Biochemist: The target is an H-type lectin domain-containing protein from Rhodobacterales, and the binder is a 68-residue minibinder.
Target sequence: MKKLRNHLIGIDSGEEAMFEDFRDGGPMWSGEGPREARREVRFSESYRAPPSVQVALTMWDIAAGANARADVGVEAVTPEGFTIVFRTWGDSRIARVRVGWQAIGELRYSDDWEVD
Starting binder sequence: GYIEITIDDNFEDGVLPVTIEFDGDDFEALFDLSDDLADELSEEYDVQSIVIDLENDDGEDWLINYVV

Here is the predicted structure of the unmutated complex.
């Protein structure tokens, strides 16, 4: 459990198009066996410490005649960003996927308020 | 060319099934149509996901799943 002690909490979110391998015969489309795609994501602003990050597939476009195998995860979480990792294996034929993400964490406390 | 769109209004568990049948092999244009259709249907139907079965006249099938 992460405990947040700051009144300034940042919730950031986005969606990443991981690949469109159907266009040029990329490995997710034309390959077999273990295959992966990676996307680095930068937060809208830096967190005070590495935030909690969740990812999920928000769109997947697959050939109906093959087994669909997908593993999406998060790696290398820093205050500035993280990496989305999508993996497939076996005979899966995947044209494209999109991954949605959300980050929650403490922001740096700011005394930007001026009282005049 | 030929395009036929069928929306299955007998859906359950918040999943809207849609079928797009077309002639030819220009999947890029149909993937764009699928994206646009899913956006429109997500505003019309109170569902959690949309599943589009995209099939051409050669019997090739694609399943495109959208989380709304």
């Amino acid at each position: 459990m992460k405990k947040l002690r700051n009144h300034l909490i940042g919730i950031d979110s986005g969606e990443e198009a991981m690949f469109e391998d159907f266009r040029d015969g990329g490995p997710m489309w034309s390959g077999e066996g273990p295959r992966e795609a990676r996307r680095e994501v930068r937060f809208s602003e830096s967190y005070r410490a590495p935030p909690s990050v969740q990812v999920a597939l928000t769109m997947w476009d697959i050939a109906a005649g093959a087994n669909a195998r997908a593993d999406v995860g998060v790696e290398a979480v820093t205050p500035e960003g993280f990496t989305i990792v999508f993996r497939t294996w076996g005979d899966s034929r995947i044209a494209r996927v999109r991954v949605g993400w959300q980050a929650i964490g403490e922001l740096r406390y700011s005394d930007d308020w001026e009282v005049d | 060319g030929y395009i036929e769109i069928t929306i299955d209004d007998n859906f359950e568990d918040g999943v809207l099934p849609v079928t797009i049948e077309f002639d030819g092999d220009d999947f890029e244009a149909l993937f764009d149509l699928s994206d646009d259709l899913a956006d429109e249907l997500s505003e019309e139907y109170d569902v959690q996901s949309i599943v589009i079965d995209l099939e051409n006249d050669d019997g090739e099938d694609w399943l495109i799943n959208y989380v709304v």
Everything we discuss is computed, not measured: a structure prediction model's interface score, rather than an assay, decides how each candidate ranks. The first substitution is Glu28Leu, in the binder's helix 1. Is the Glu28Leu variant predicted to bind the target more tightly than the starting design does?

Structural biologist: Glu28 lies against the target's Phe22 and forms a salt bridge with its Arg23. The prediction is no, less tightly. Leu28 keeps the Phe22 contact but has no charge to offer Arg23, which probably explains the drop. The starting design stays the best so far.

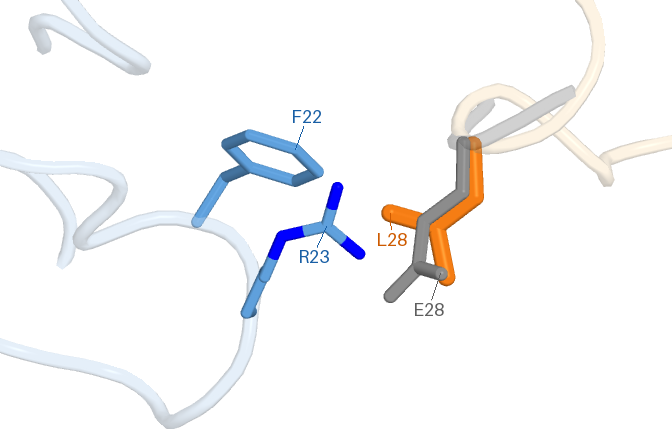
Close-up of Glu28Leu, with the old side chain in gray, the new one in orange and the target's Phe22 and Arg23 in blue. Each close-up shows one of several predicted models, with close polar atoms joined by dashes; the text follows the consensus of the predictions, so the two can differ.

Biochemist: Next is a pair, Phe31Ile/Asn65Val, one in helix 1 and one in strand 4. Is it expected to make this a better binder?

Structural biologist: Phe31 touches the target's Phe22, Asp61, Ala95 and Arg96. Asn65 rests on Trp60 and bonds to it backbone to backbone. The pair is predicted to make a worse binder. Ile31 reaches only Phe22 and Arg96, while Val65 keeps both of its links to Trp60. The smaller, non-aromatic Ile31 may be at fault, but the two changes come together, so neither can be blamed. Both are dropped.

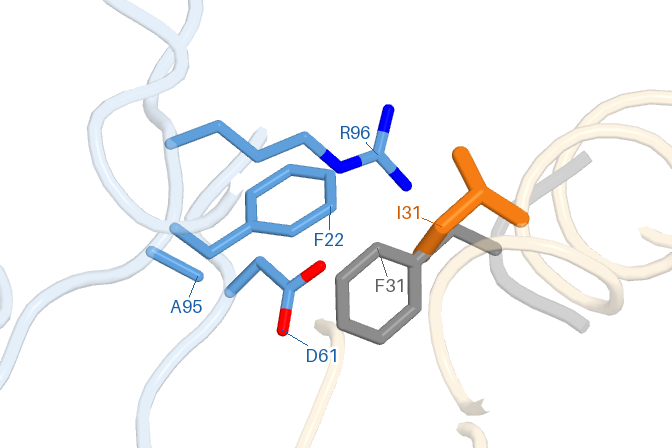
Close-up of Phe31Ile, with the target's Phe22, Asp61, Ala95 and Arg96.

Biochemist: Back to position 28, now with Glu28Arg. Does the model expect it to weaken or strengthen the binder's grip?

Structural biologist: The residue being replaced is still the glutamate paired with the target's Arg23. The grip is predicted to weaken. Arg28 touches Phe22 only, and the salt bridge is gone. A positive charge near Arg23 is probably unwelcome. The binder's Asp61 also loses its contacts with the target's Ala64. The substitution is not kept.

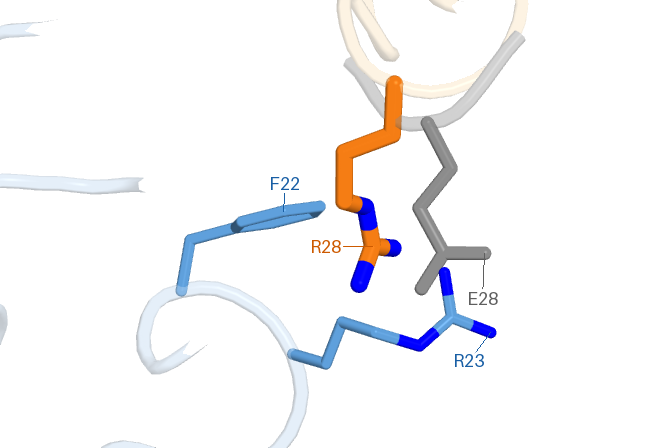
Close-up of Glu28Arg, with the target's Phe22 and Arg23.

Biochemist: Phe31Asn puts a small polar side chain in the middle of the helix's contact face. Is that candidate predicted to bind more tightly than the best design so far?

Structural biologist: Phe31 still has its four neighbors: Phe22, Asp61, Ala95 and Arg96. The prediction is less tight binding. Asn31 touches only Arg96, and although the binder's Phe27 now meets Phe22, that doesn't make up the difference. Losing a large aromatic surface is the likely reason. Phe31 stays.

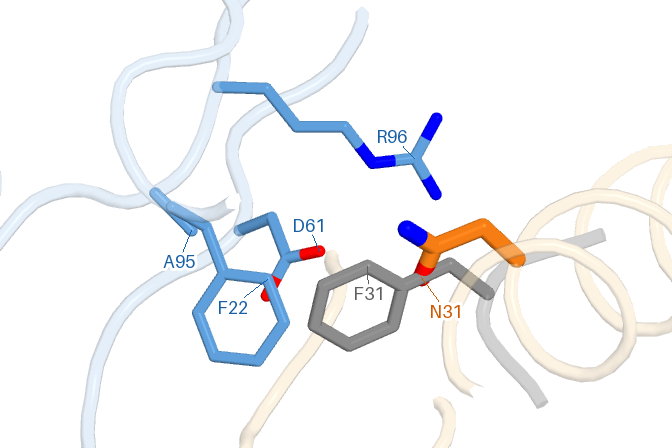
Close-up of Phe31Asn, with the target's Phe22, Asp61, Ala95 and Arg96.

Biochemist: In strand 4, consider Ile64Tyr. Should it make a better binder, by prediction?

Structural biologist: Ile64 sits against the target's Met59 and Asp61. Tyr64 is predicted to make a far worse binder. The model no longer settles on a trustworthy placement, so there are no new contacts to interpret. Tyrosine's bulk may simply not fit here. Ile64 remains.

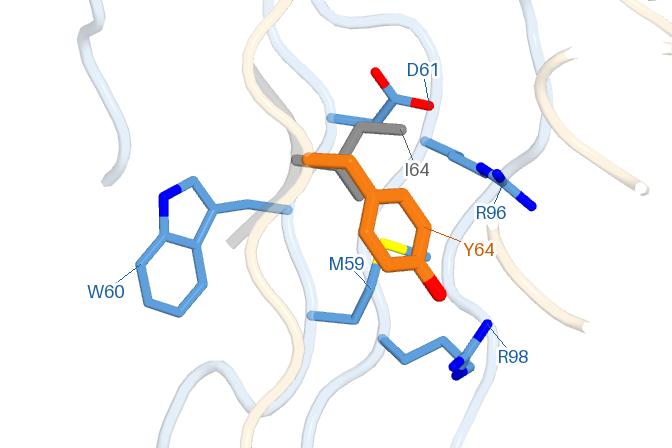
Close-up of Ile64Tyr, with the target's Met59, Trp60, Asp61, Arg96 and Arg98.

Biochemist: Asp61Glu, at the binder's own residue 61, only lengthens an acidic side chain. Is the grip predicted to weaken or strengthen?

Structural biologist: The binder's Asp61 touches the target's Ala64 and shares a backbone-to-backbone hydrogen bond with it. The prediction is neither: the grip is essentially unchanged. Glu61 makes the same contacts and carries the same charge, which fits the result. The best design so far keeps Asp61.

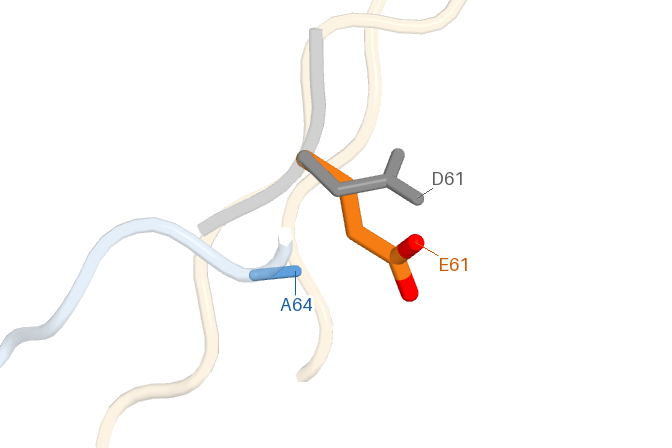
Close-up of the binder's Asp61Glu, with the target's Ala64.

Biochemist: Val67Pro comes near the end of strand 4. Is this variant expected to bind more tightly than the best design so far?

Structural biologist: Val67 touches the target's Thr58 and Trp60, and its backbone hydrogen-bonds to Thr58's. The proline variant is predicted to bind less tightly. Pro67 still touches both residues, but that hydrogen bond is lost. Proline has no backbone N-H to give, a likely cause. Val67 stays.

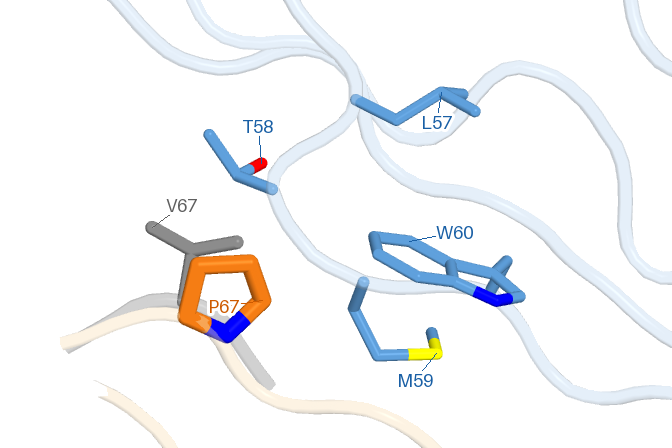
Close-up of Val67Pro, with the target's Leu57, Thr58, Met59 and Trp60.

Biochemist: Trp62His replaces a large aromatic in strand 4 with a smaller, more polar one. Does the model rate it a better binder?

Structural biologist: Trp62 covers the target's Trp29, Ile62 and Ala63. His62 is predicted to make a better binder. It touches Phe22, Trp29 and Asp61, with a hydrogen bond to Asp61, and the binder's Phe27 now reaches Phe22. Phe31 gives up Asp61 and Ala95 in return. A polar ring beside an acidic residue is a plausible reason. His62 is carried forward.

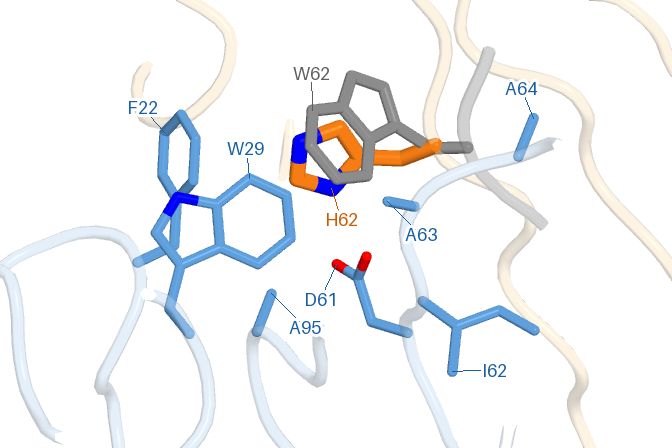
Close-up of Trp62His, with the target's Phe22, Trp29, Asp61, Ile62, Ala63, Ala64 and Ala95.

Biochemist: With His62 in place, Glu28Leu is tried again. Is it predicted to weaken or strengthen the grip this time?

Structural biologist: In this design Glu28 touches only Arg23, through contact and a salt bridge. The grip is predicted to strengthen, the reverse of the earlier result. Leu28 touches both Phe22 and Arg23. Here it adds a greasy contact with Phe22 that Glu28 lacked, which may outweigh the lost charge pair. The value of this substitution evidently depends on its surroundings. Leu28 joins His62 in the best design so far.

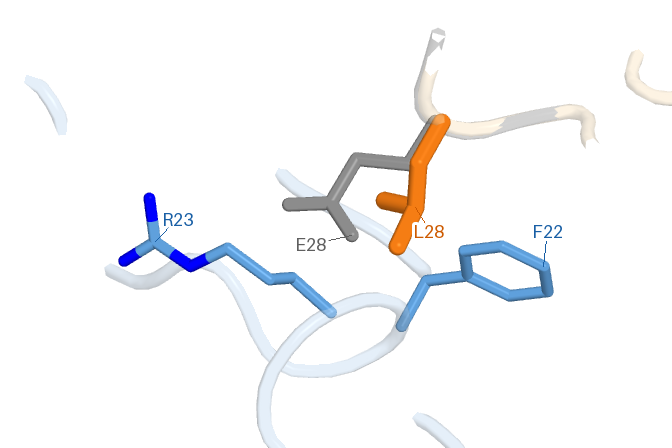
Close-up of Glu28Leu in the His62 design, with the target's Phe22 and Arg23.

Biochemist: Ile64Lys brings a positive charge to strand 4. Is that candidate predicted to bind more tightly than the best design so far?

Structural biologist: Ile64 touches the target's Met59 and Asp61. The prediction is just as tight, no more. Lys64 forms a salt bridge with Asp61 but leaves Met59 and sits near the like-charged Arg96, while His62 loses its own contacts with Asp61. Those gains and losses may cancel. Ile64 is retained.

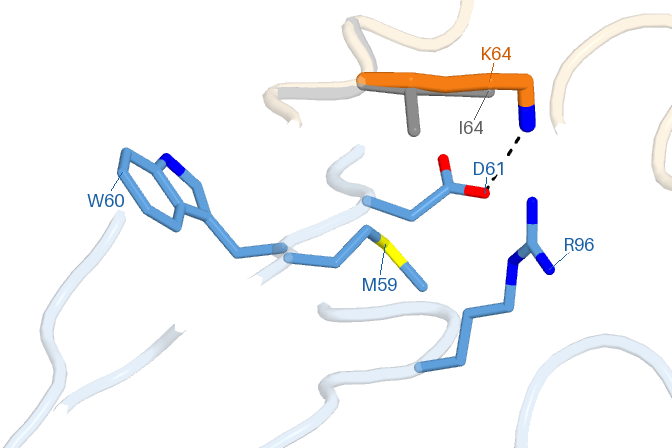
Close-up of Ile64Lys, with the target's Met59, Trp60, Asp61 and Arg96.

Biochemist: Leu63Tyr is next door in the same strand. Would it be a better binder, according to the model?

Structural biologist: Leu63 rests on the target's Ala64 and hydrogen-bonds to Ile62, backbone to backbone. Tyr63 is predicted to make a worse binder. It keeps both of those links, and the binder's Glu60 even gains a salt bridge with the target's Arg93, so the contacts don't explain the decline. Leu63 stays.

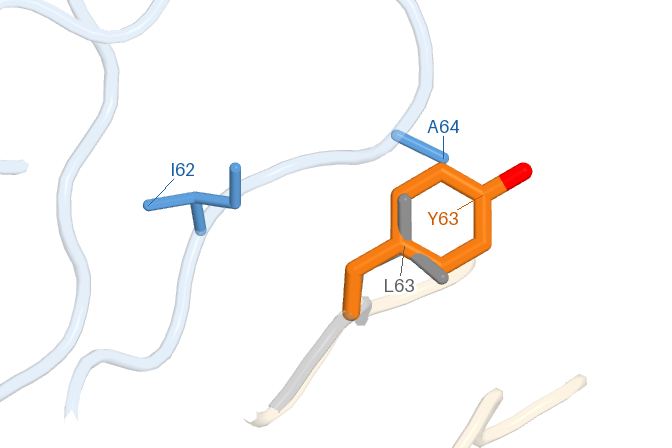
Close-up of Leu63Tyr, with the target's Ile62 and Ala64.

Biochemist: Asp35Gln removes a negative charge from helix 1. Does that weaken or strengthen the predicted grip?

Structural biologist: Asp35 forms salt bridges with the target's Arg96 and Arg98. The predicted grip is essentially unchanged. Gln35 has a hydrogen bond to Arg98 instead, and Leu63 picks up contact with Ile62. Those may offset the lost charge pairing. Asp35 is kept.

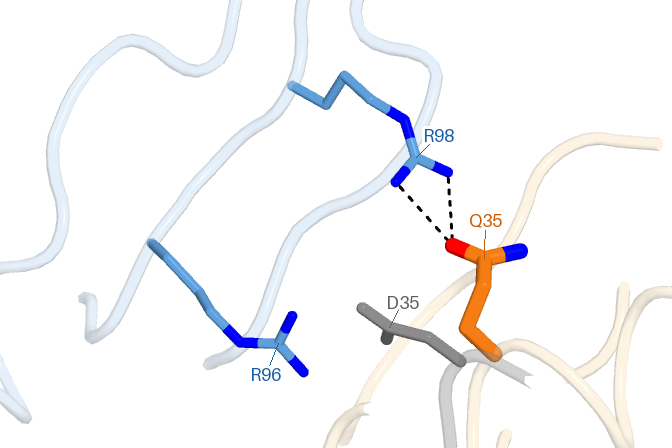
Close-up of Asp35Gln, with the target's Arg96 and Arg98.

Biochemist: Asn65Val now comes alone, without a change at position 31. Is it predicted to bind more tightly than the best design so far?

Structural biologist: Asn65 touches the target's Trp60 and bonds to it through the backbone. The variant is predicted to bind far less tightly. The model gives no placement it can stand behind, so contacts can't supply a reason. Swapping a polar side chain for a greasy one may matter, but that is a guess. Asn65 stays.

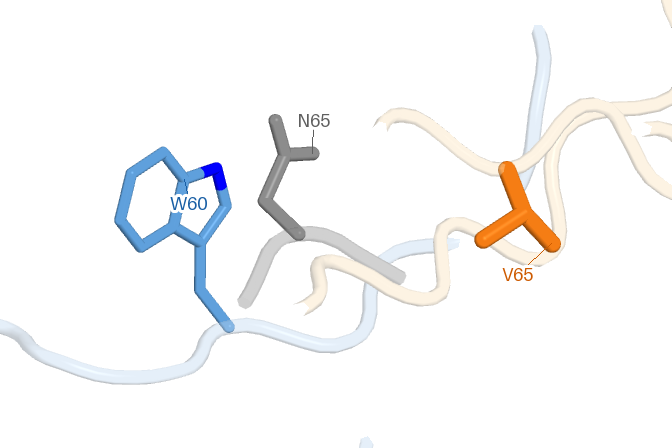
Close-up of Asn65Val, with the variant laid onto the earlier design's pose and the target's Trp60 shown.

Biochemist: His62Tyr restores a larger aromatic at position 62. Is it expected to be a better binder?

Structural biologist: His62 touches Phe22, Trp29 and Asp61 on the target, with a hydrogen bond to Asp61. Tyr62 is predicted to make a far worse binder. It meets Trp29, Ala63 and Ala95 but loses Phe22 and Asp61, though Phe31 regains Asp61. The bulkier ring probably can't settle where histidine does. His62 remains.

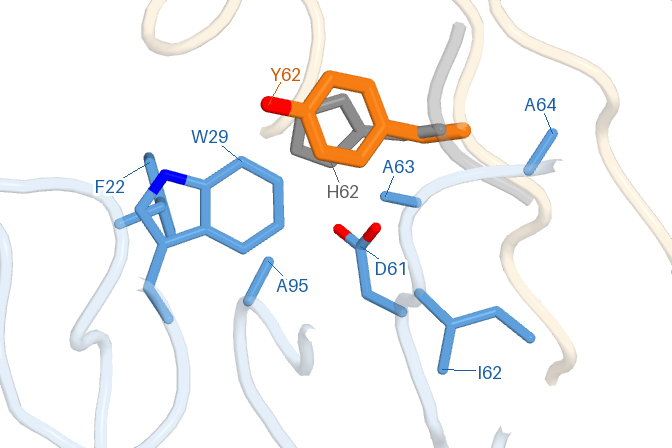
Close-up of His62Tyr, with the target's Phe22, Trp29, Asp61, Ile62, Ala63, Ala64 and Ala95.

Biochemist: Another pair: Phe31Trp in helix 1 with Asp61Glu in the binder's strand 4. Does the pair weaken or strengthen the predicted grip?

Structural biologist: Phe31 touches the target's Phe22 and Arg96, and the binder's Asp61 holds Ala64. The grip is predicted to strengthen. Trp31 keeps its neighbors, adds Glu20 and hydrogen-bonds to the target's Asp61, while His62 lets go of that aspartate. Glu61 holds Ala64 just as before. Trp31's larger surface is the likelier source of the gain, but the pair isn't separated here. Both substitutions are carried forward.

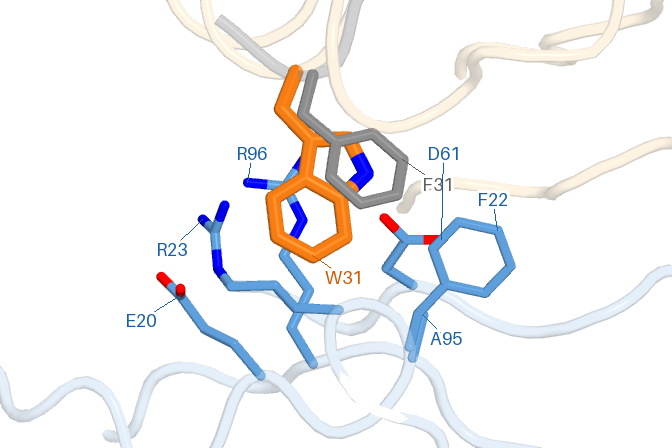
Close-up of Phe31Trp, with the target's Glu20, Phe22, Arg23, Asp61, Ala95 and Arg96.

Biochemist: Val67Ile adds a little bulk in strand 4. Is it predicted to bind more tightly than the best design so far?

Structural biologist: Val67 touches Thr58 and Trp60 and has its backbone hydrogen bond to Thr58. The prediction is equally tight binding. Ile67 reproduces every one of those contacts, as a similar greasy side chain might. Val67 stays.

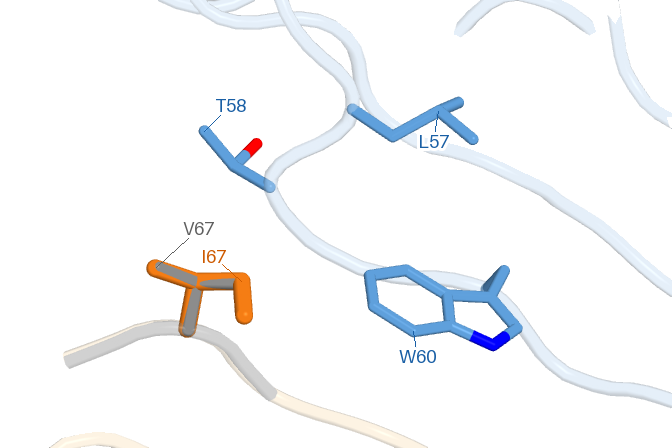
Close-up of Val67Ile, with the target's Leu57, Thr58 and Trp60.

Biochemist: Trp31Glu replaces the new tryptophan with an acid. Does the model see a better binder?

Structural biologist: Trp31 touches Glu20, Phe22 and Arg96 and hydrogen-bonds to the target's Asp61. Glu31 is predicted to make a worse binder. It gains salt bridges with Arg23 and Arg96, but loses Phe22 and sits near two acids, Glu20 and Asp61. Repulsion and the lost aromatic contact probably outweigh the new pairs. Trp31 is kept.

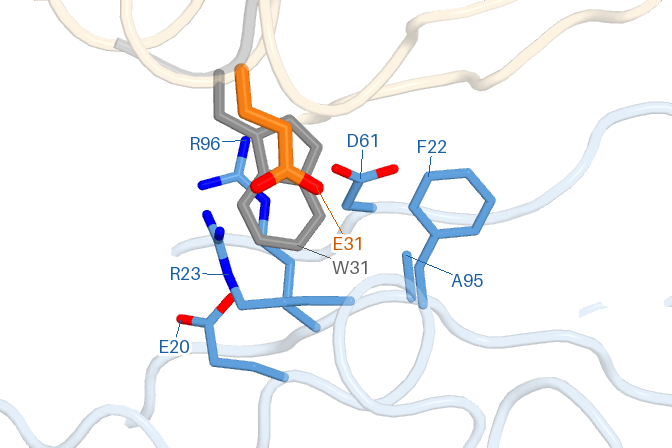
Close-up of Trp31Glu, with the target's Glu20, Phe22, Arg23, Asp61, Ala95 and Arg96.

Biochemist: His62Phe keeps a ring but removes its polarity. Is the grip predicted to weaken or strengthen?

Structural biologist: His62 now touches Phe22 and Trp29. The grip is predicted to weaken. Phe62 keeps both neighbors and adds Ala95, so the contacts don't account for the result. His62 stays.

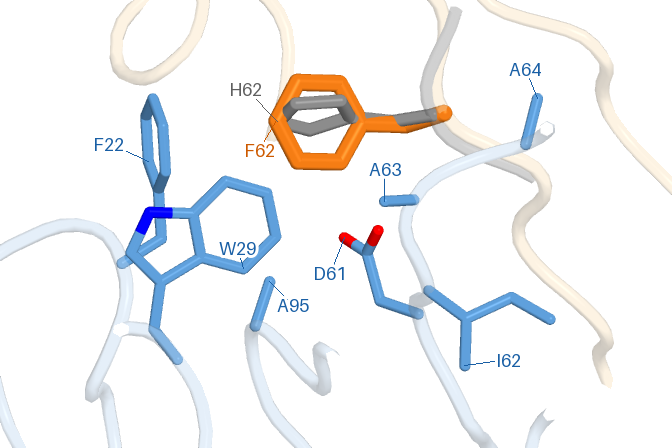
Close-up of His62Phe, with the target's Phe22, Trp29, Asp61, Ile62, Ala63, Ala64 and Ala95.

Biochemist: And Leu28Asn, in helix 1: is it predicted to bind more tightly than the best design so far?

Structural biologist: Leu28 touches Phe22 and Arg23. The variant is predicted to bind far less tightly. Asn28 still meets both, and His62 regains its hydrogen bond to the target's Asp61. A polar side chain is probably a poor partner for Phe22, though the contacts alone don't show why the drop is so large. Leu28 stays.

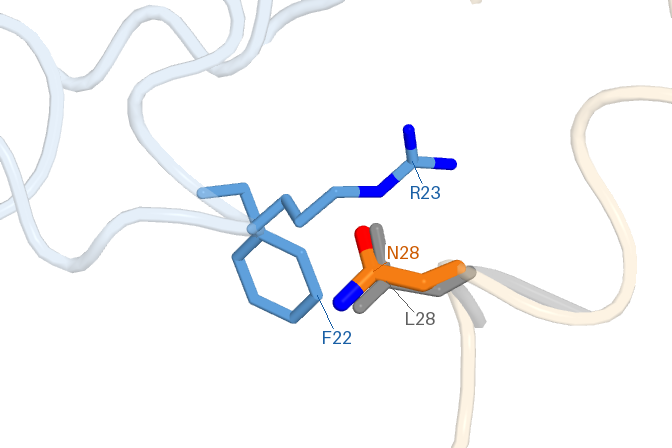
Close-up of Leu28Asn, with the target's Phe22 and Arg23.

Biochemist: So which design ends up best?

Structural biologist: The one carrying Glu28Leu/Phe31Trp/Asp61Glu/Trp62His, which is predicted to bind far more tightly than the starting design.
Final binder sequence: GYIEITIDDNFEDGVLPVTIEFDGDDFLALWDLSDDLADELSEEYDVQSIVIDLENDDGEEHLINYVV

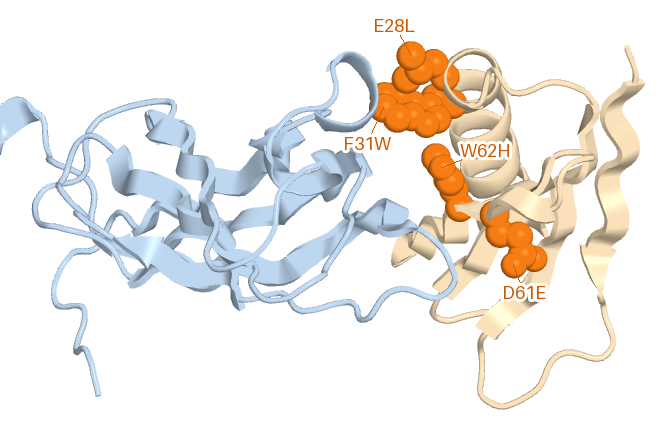
The whole final complex, with the target in pale blue, the binder in pale orange and the side chains that differ from the start as orange spheres.

Biochemist: What does this target want from a binder, then?

Structural biologist: The predictions favor a helix covering Phe22 and its charged neighbors, beside a strand that pairs with the target's residues 58 to 64.

On the helix, position 31 favors a large aromatic; isoleucine, tried only in a pair, asparagine and glutamate all rank lower. Tryptophan looks best, though it arrived together with Asp61Glu. Position 28 depends on context: leucine pays off only once His62 is present, and arginine and asparagine do poorly in the designs where they are tried. At 35, aspartate and glutamine serve about equally well near Arg96 and Arg98.

On the strand, position 62 favors histidine over tryptophan, tyrosine and phenylalanine, for reasons the contacts only partly show. Position 64 accepts isoleucine or lysine but not tyrosine. Leucine is the better choice at 63, and asparagine at 65. Position 67 takes valine or isoleucine, while proline costs a backbone hydrogen bond. At 61, aspartate and glutamate look interchangeable.

The things to avoid are extra bulk at 63 and 64, proline at 67, and trading the aromatic at 31 for a small polar or acidic side chain. It also pays to retest a substitution when its neighbors change, as position 28 shows.